The difficulty with this site is that it is greasy in the middle and charged around the rim. Helical residues such as leucine, valine and alanine offer a shallow nonpolar surface, but arginines and glutamates crowd its edges, and a glycine-containing loop runs alongside. A binder has to bury enough hydrophobic surface to hold on, without bringing side chains too bulky for the space or leaving charges badly matched.

The target is AlkB, a DNA-repair dioxygenase, possibly just one domain of it. The binder is an 89-residue helical miniprotein. A structure prediction model produced every structure and every binding outcome below; none was measured, so whether any of these designs really binds is unknown.

Target sequence: MTERFVSRHDEPLTSNDLEICQRALDGILARLKVGKDTEEAQRAAAIIIELYRQGVHQDKQLVELAAVARGVGNPD

Starting binder: SEKTEKKRREEFMKEVEKFLESMKDDVKDEEDFMKLARILLIVVKFIEDPELALIFIKIALEILRELGPESEEVKELEELYEELKEELQ

Folding the sequences together gives this model.
């Protein structure tokens, strides 16, 4: 059986979408005290993007859900 | 304090309950319910600490069962809950 691999065109994130995700990423990285160029930062970005594509479009909600995923309460 | 793990779990539980109760108010129909269920399933898969994941799943299931019918996401959360319980033994 030869199945064709059909590339689905996911709707790309607009610059406004990316701005919201960037604000959320900045917020969670500050809470985690994690630098931008780390694997931990890449994981946080992945969580935020996934949540954004599922319809979470408020940066404050993105930060709270990402914090829950990381098991982090308030920062010191 | 050396009993900080119990306090951490209690604080996590309170934060999760508060946040998820607020999201519950945004659910108006079946589409909203399905979206919430998928979001919760995504979040739990990123929780690295299995004790915290169990707390999250317990609260998530309570809220989802209150809001709506059985769904594939609810069943997947139930399966993950059992899997994590075995991991902690």
């Amino acid at each position: 059986m030869t199945e064709r691999f059909v590339s689905r065109h996911d709707e790309p994130l607009t610059s406004n979408d990316l701005e919201i995700c960037q604000r959320a990423l900045d917020g969670i990285l500050a809470r985690l005290k994690v630098g931008k160029d780390t694997e931990e930062a890449q994981r946080a970005a992945a969580i935020i993007i996934e949540l954004y594509r599922q319809g979470v479009h408020q940066d404050k909600q993105l930060v709270e859900l990402a914090a829950v995923a990381r098991g982090v309460g308030n920062p010191d | 304090s050396e009993k900080t793990e119990k306090k951490r779990r209690e604080e996590f539980m309170k934060e999760v309950e508060k946040f998820l109760e607020s999201m519950k108010d945004d659910v108006k129909d079946e589409e909203d319910f399905m979206k919430l269920a998928r979001i919760l399933l995504i979040v739990v898969k990123f929780i690295e600490d299995p004790e915290l994941a169990l707390i999250f799943i317990k609260i998530a299931l309570e809220i989802l069962r209150e809001l709506g019918p059985e769904s594939e996401e609810v069943k997947e959360l139930e399966e993950l809950y059992e899997e994590l319980k075995e991991e902690l033994q």

In the starting model, the binder's helix 1 places Phe12 and Phe19 on the target, helix 2 supplies Ile39, Ile42, Val43 and Phe46, and helix 3 adds Leu52 and Phe56. Much of this surrounds the target's Leu65, Val68 and Ala69. Every replacement below is in the binder, and each candidate is compared with the best design so far.

### Candidate 1: Phe19→Trp + Ile39→Leu

This pair is expected to reduce affinity, so the starting design stays in place. Phe19, on helix 1, sits against the target's Glu64 and Leu65; Ile39, on helix 2, covers the target's Val56 and Leu65. With both replaced, the model no longer gives a placement reliable enough to read new contacts from. Both side chains share Leu65, so a larger ring and a reshaped aliphatic chain may disturb the same spot, but the pair can't say which matters more.

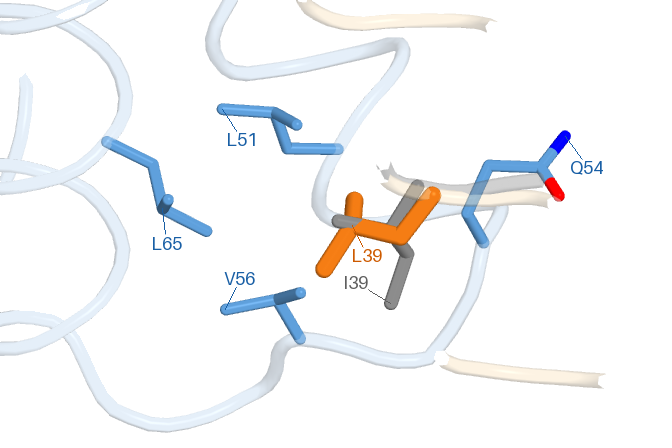
Ile39→Leu beside the target's Leu51, Gln54, Val56 and Leu65, with the old side chain in gray, the new one in orange and the target's residues in blue. In every panel, a dashed line is a polar contact in that particular model; only those that persist from model to model count as bonds in the text.

### Candidate 2: Val16→Phe + Lys35→Asn

Predicted affinity is essentially unchanged, and the starting design is kept. On helix 1, Val16 only grazes the target's Val68, whereas Phe16 rests firmly against it. On helix 2, Lys35 lies near the target's Gln54 and Gly55; Asn35 instead reaches the target's Phe5, with its side chain hydrogen-bonding to that residue's backbone. The binder shifts, however, and its Phe12 loses the target's Gly71. The new contacts are probably offset by that loss.

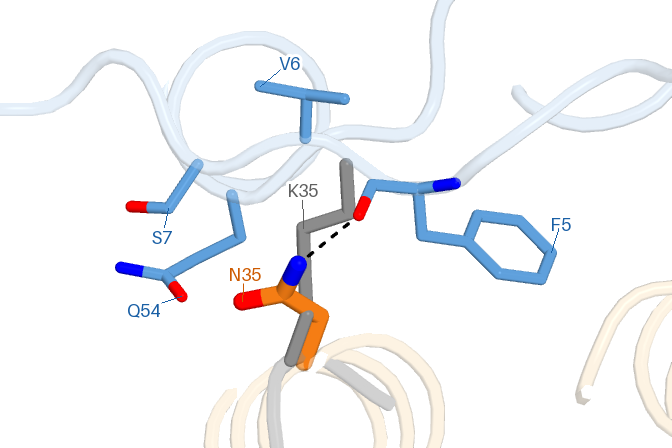
Lys35→Asn near the target's Phe5, Val6, Ser7 and Gln54, with the old binder laid onto the new pose.

### Candidate 3: Arg38→Ser

The calculation neither favors nor disfavors this replacement, and the best design so far stays the same. Arg38 is on helix 2, at the edge of the target's Gln54, and makes only slight contact there. Ser38 does likewise. Swapping a long, charged side chain for a small polar one probably costs little here because there is little interaction to lose.

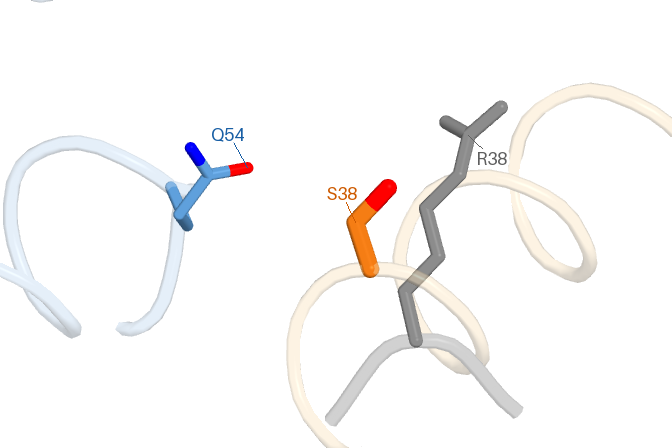
Arg38→Ser beside the target's Gln54.

### Candidate 4: Arg8→Ser + Asp26→Tyr

The predicted effect is negative, and the pair is not carried forward. Both residues are on helix 1 and peripheral: Arg8 lightly touches the target's Gly71, and Asp26 its Gln61. After replacement, neither side chain has a trustworthy modelled position. The original contacts are too slight to explain the drop, and the two changes can't be separated.

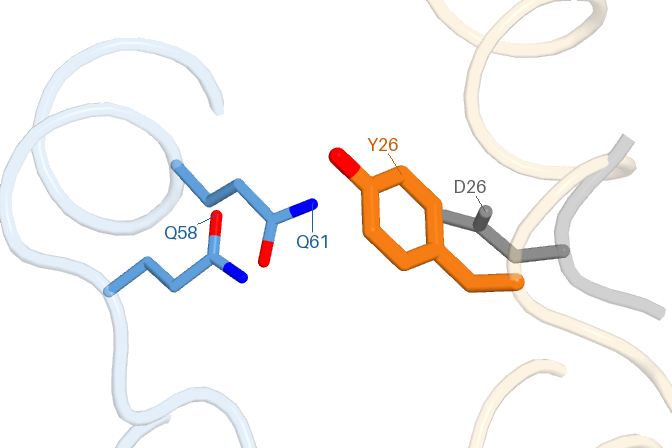
Asp26→Tyr near the target's Gln58 and Gln61.

### Candidate 5: Val43→Phe

This single replacement is predicted to destabilize the complex by a large margin, so Val43 remains. It sits on helix 2 at the greasy heart of the interface, touching the target's Leu65, Val68 and Ala69 together. With Phe43, the model loses any dependable view of the interface. The likely reason is size: valine fits among these three residues, while a bulky aromatic ring probably does not.

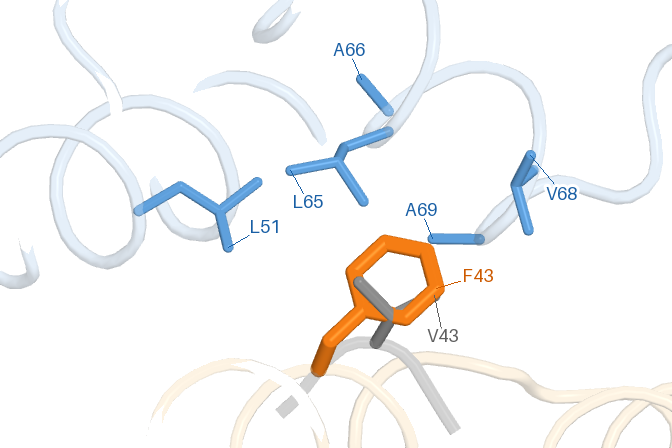
Val43→Phe among the target's Leu51, Leu65, Ala66, Val68 and Ala69.

### Candidate 6: Met23→Tyr + Ile47→Val

Predicted affinity decreases, and the starting design is retained. Met23, on helix 1, brushes the target's Leu65, but Tyr23 finds no lasting partner on the target. Ile47, in the loop after helix 2, rests against the target's Ala69, and Val47 keeps that contact. Elsewhere, the binder's Phe19 lets go of the target's Glu64. The contacts make position 23 look the more disturbed of the two, though the pairing leaves that unproven.

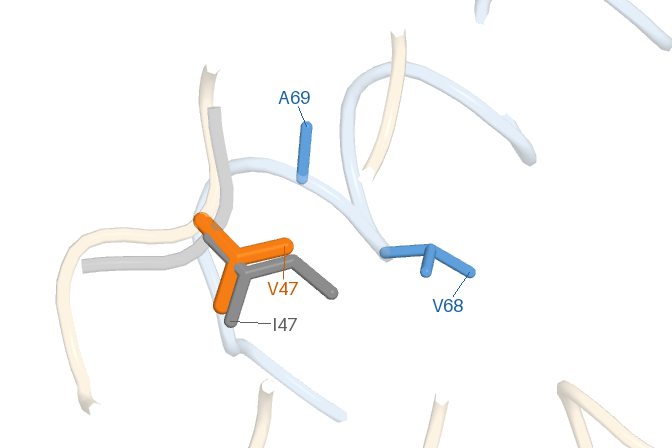
Ile47→Val beside the target's Val68 and Ala69.

### Candidate 7: Phe56→Asn

The calculation disfavors this replacement, and Phe56 stays. This helix 3 residue lays its ring against the target's Val68. Asn56 is smaller and polar, and the model offers no reliable position for it. Polarity is the probable problem: an amide is a poor substitute for a hydrophobic ring facing a valine.

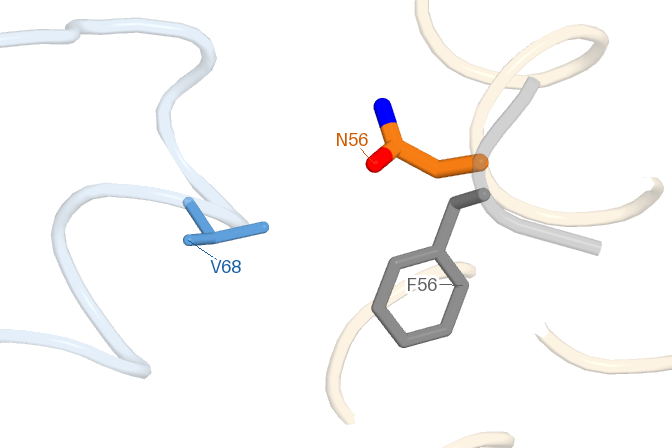
Phe56→Asn facing the target's Val68.

### Candidate 8: Phe19→Val

This replacement is expected to enhance affinity strongly, and it becomes the best design so far. Phe19 covers the target's Glu64 and Leu65; the smaller Val19 contacts its Lys60, Gln61 and Glu64. The whole binder also shifts. Phe12 trades the target's Gly71 for Ala67, Met13 reaches Val68, and Glu15 forms a salt bridge with Lys60, while Val43 and Ile47 both lose Ala69. The smaller side chain probably allows a better overall fit, which is also consistent with the poor showing of the pair containing Trp19.

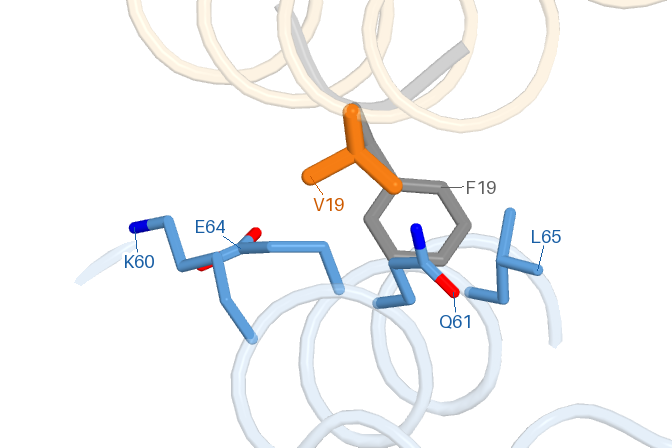
Phe19→Val near the target's Lys60, Gln61, Glu64 and Leu65, with the old binder laid onto the new pose.

### Candidate 9: Ile42→Val

The outcome is a draw, so the best design so far keeps Ile42. On helix 2, Ile42 lies against the target's Gln54, and Val42 does the same. Two contacts between charged residues do vanish elsewhere: the binder's Glu15 with the target's Lys60, and the binder's Asp32 with the target's Arg4. Since the prediction hardly moves, those contacts probably contribute little.

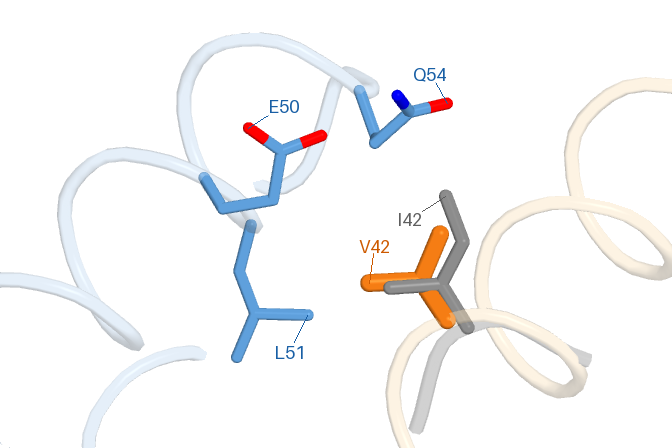
Ile42→Val beside the target's Glu50, Leu51 and Gln54.

### Candidate 10: Glu15→Tyr + Lys28→Glu

Together these replacements are predicted to stabilize the complex, and both are carried forward. On helix 1, Glu15 gives up its salt bridge with the target's Lys60. In return, Tyr15 hydrogen-bonds to the target's Arg31 and lies against Glu64, Val68 and Gly73. In the following loop, Lys28 leaves the target's Arg4, and Glu28 has no lasting contact. The pose shifts too: Phe12 returns to Gly71, Val16 meets Val68 and Ile42 gains Glu50, while Phe12 loses Ala67 and Met13 loses Val68. Tyrosine can offer both an aromatic face and a polar group, which probably helps at this mixed site, but the gain belongs to the pair.

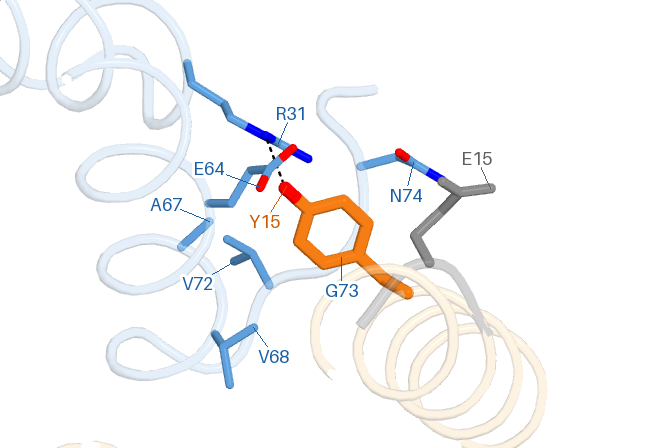
Glu15→Tyr among the target's Arg31, Glu64, Ala67, Val68, Val72, Gly73 and Asn74, with the old binder laid onto the new pose.

### Candidate 11: Glu48→Leu

Predicted affinity holds level, and Glu48 is kept. This loop residue forms a salt bridge with the target's Arg70. Leu48 can't do that, and instead lies along the target's Arg43, while the binder's Phe46 picks up the target's Ala46. The lost charge pairing is apparently balanced by these new contacts.

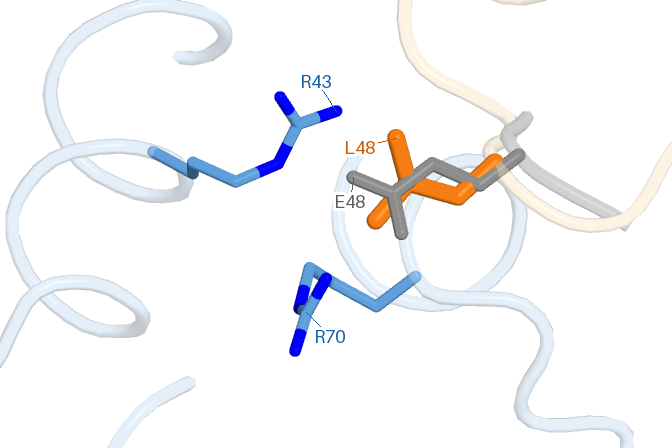
Glu48→Leu near the target's Arg43 and Arg70.

### Candidate 12: Ile42→Trp + Leu52→Val

The predicted effect is negative, and neither replacement is kept. Trp42, on helix 2, holds on to the target's Glu50 and Gln54 and adds Leu51. On helix 3, Leu52 rests on the target's Gly71, but the shorter Val52 only skims Val68. As the pose shifts, Tyr15 loses Glu64, and Val43 loses both Leu65 and Val68. Extra contact at position 42 probably doesn't repay the damage to that central valine's packing.

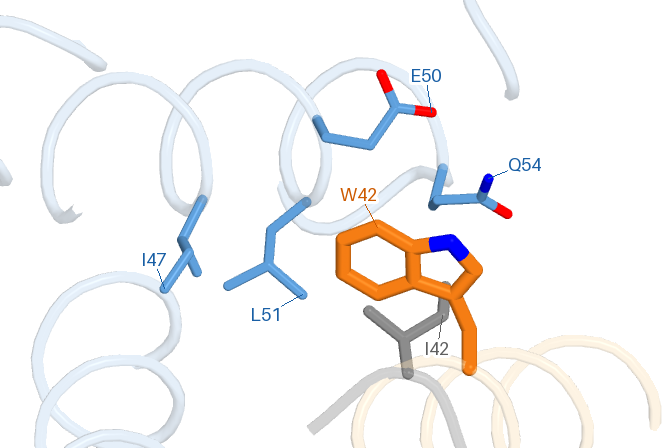
Ile42→Trp beside the target's Ile47, Glu50, Leu51 and Gln54.

### Candidate 13: Phe46→Tyr + Ile47→Leu

The calculation favors this pair, which becomes the best design so far. At the end of helix 2, Phe46 sits on the target's Ile47 and Ala69. Tyr46 keeps Ile47, adds contact and a hydrogen bond with Glu50, and its backbone hydrogen-bonds to Arg70. In the loop, Leu47 stays on Ala69, as Ile47 did. Nearby, Lys45 forms a salt bridge with the target's Glu50, Ile39 reaches Gln54 and Ile42 reaches Leu51. A tyrosine's polar group plausibly suits a neighborhood containing a glutamate, though the two replacements are not tested apart.

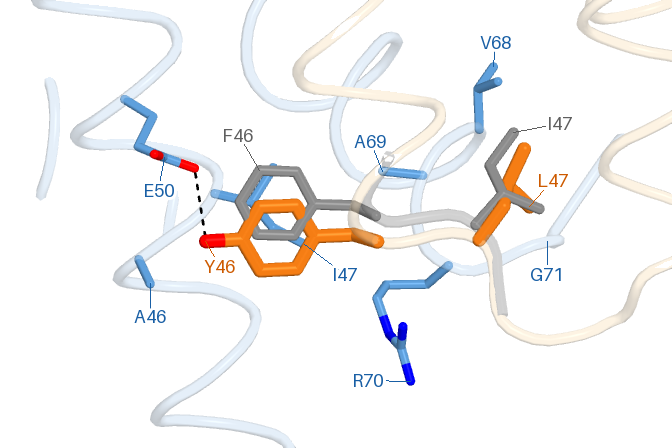
Phe46→Tyr + Ile47→Leu near the target's Ala46, Ile47, Glu50, Ala69, Arg70 and neighboring residues.

### Candidate 14: Tyr46→Phe + Glu48→Trp

This combination is expected to reduce affinity, so Tyr46 and Glu48 remain. Phe46 still covers the target's Ile47 and Glu50 and gains Ala46, but both hydrogen bonds at this position disappear. Trp48 exchanges the salt bridge with the target's Arg70 for contact with Arg43. The salt bridge between Lys45 and the target's Glu50 is lost as well, though Tyr15 gains Asn74. Lost polar pairing is the likely cause, without showing which replacement is responsible.

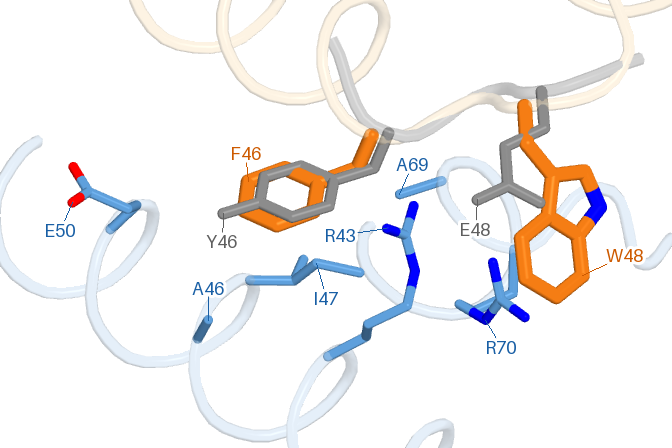
Tyr46→Phe + Glu48→Trp near the target's Arg43, Ala46, Ile47, Glu50, Ala69 and Arg70.

### Candidate 15: Lys35→Ala + Ile39→Leu

Predicted affinity decreases here, and the best design so far stands. Lys35 lies along the target's Gln54, which Ala35 is too short to hold. Leu39 keeps the target's Val56 and Leu65 but swaps Gln54 for Leu51. Around them, Arg38 loses Gln54, Ile42 loses Leu51 and Val43 loses Leu65, while Tyr46 gains Ala69. Reduced coverage of Gln54 probably contributes, but the pair leaves the shares unclear.

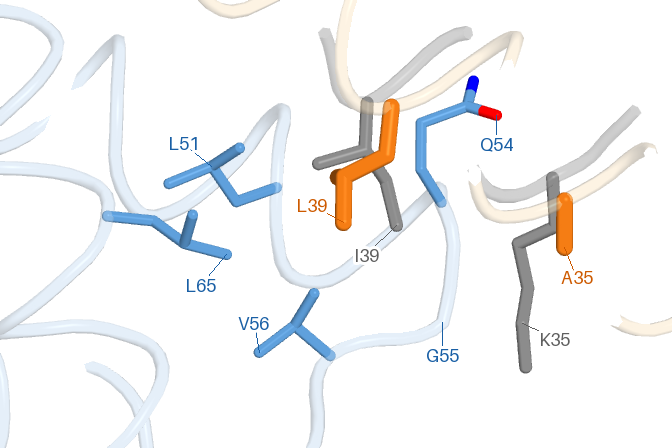
Ile39→Leu + Lys35→Ala around the target's Leu51, Gln54, Gly55, Val56 and Leu65.

### Candidate 16: Ile39→Phe + Leu47→Tyr

The pair is strongly disfavored by the calculation, and neither replacement is adopted. Ile39 touches the target's Gln54, Val56 and Leu65, while Leu47 rests on its Ala69. With two aromatic rings in their place, the model can't settle the interface with any certainty. Excess bulk is the plausible explanation, but the pair doesn't reveal which ring does more harm.

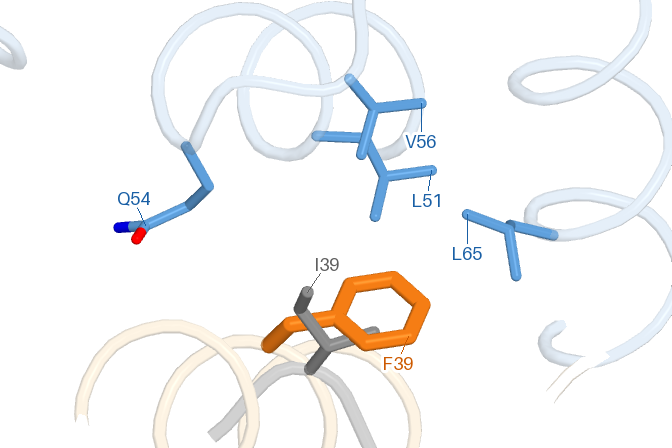
Ile39→Phe near the target's Leu51, Gln54, Val56 and Leu65.

### Where this ends up

The overall best is the design from candidate 13, carrying Glu15→Tyr, Phe19→Val, Lys28→Glu, Phe46→Tyr and Ile47→Leu. Its predicted affinity is far better than that of the start, and the model is confident of its interface.

Final binder: SEKTEKKRREEFMKYVEKVLESMKDDVEDEEDFMKLARILLIVVKYLEDPELALIFIKIALEILRELGPESEEVKELEELYEELKEELQ

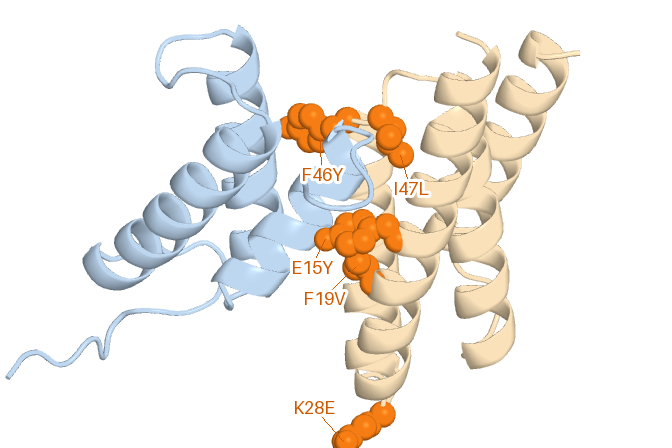
The whole final complex, with the target in pale blue, the binder in pale orange and the side chains that differ from the start as orange spheres.

### What this target wants from a binder

The predictions favor a compact hydrophobic core on helix 2. Position 43 is the clearest case: valine suits the target's Leu65, Val68 and Ala69, and phenylalanine alone is heavily penalized. Position 39 seems to want isoleucine, since leucine twice and phenylalanine once appear in losing candidates, though always with a partner. Position 42 tolerates isoleucine or valine; tryptophan appears only in a losing pair.

On helix 1, a small aliphatic at position 19 has the strongest support, because valine brings a large gain by itself. Tyrosine at position 15 looks useful near the target's Arg31 and Val68, but that rests on a pair. On helix 3, position 56 favors an aromatic ring over a polar amide against Val68.

Around the rim, side chains that combine nonpolar surface with polar groups look promising. Tyrosine at position 46, facing the target's Glu50, belongs to a winning pair, and its loss to a losing one. Leucine at position 47 shares that winning pair, while tyrosine there shares a heavy loss. At position 48, glutamate can pair with Arg70, yet leucine does equally well, so that salt bridge doesn't appear essential.

The main thing to avoid is added bulk in the tightly packed middle. More contact at one position is no guarantee of a better prediction if the rest of the interface has to shift to make room.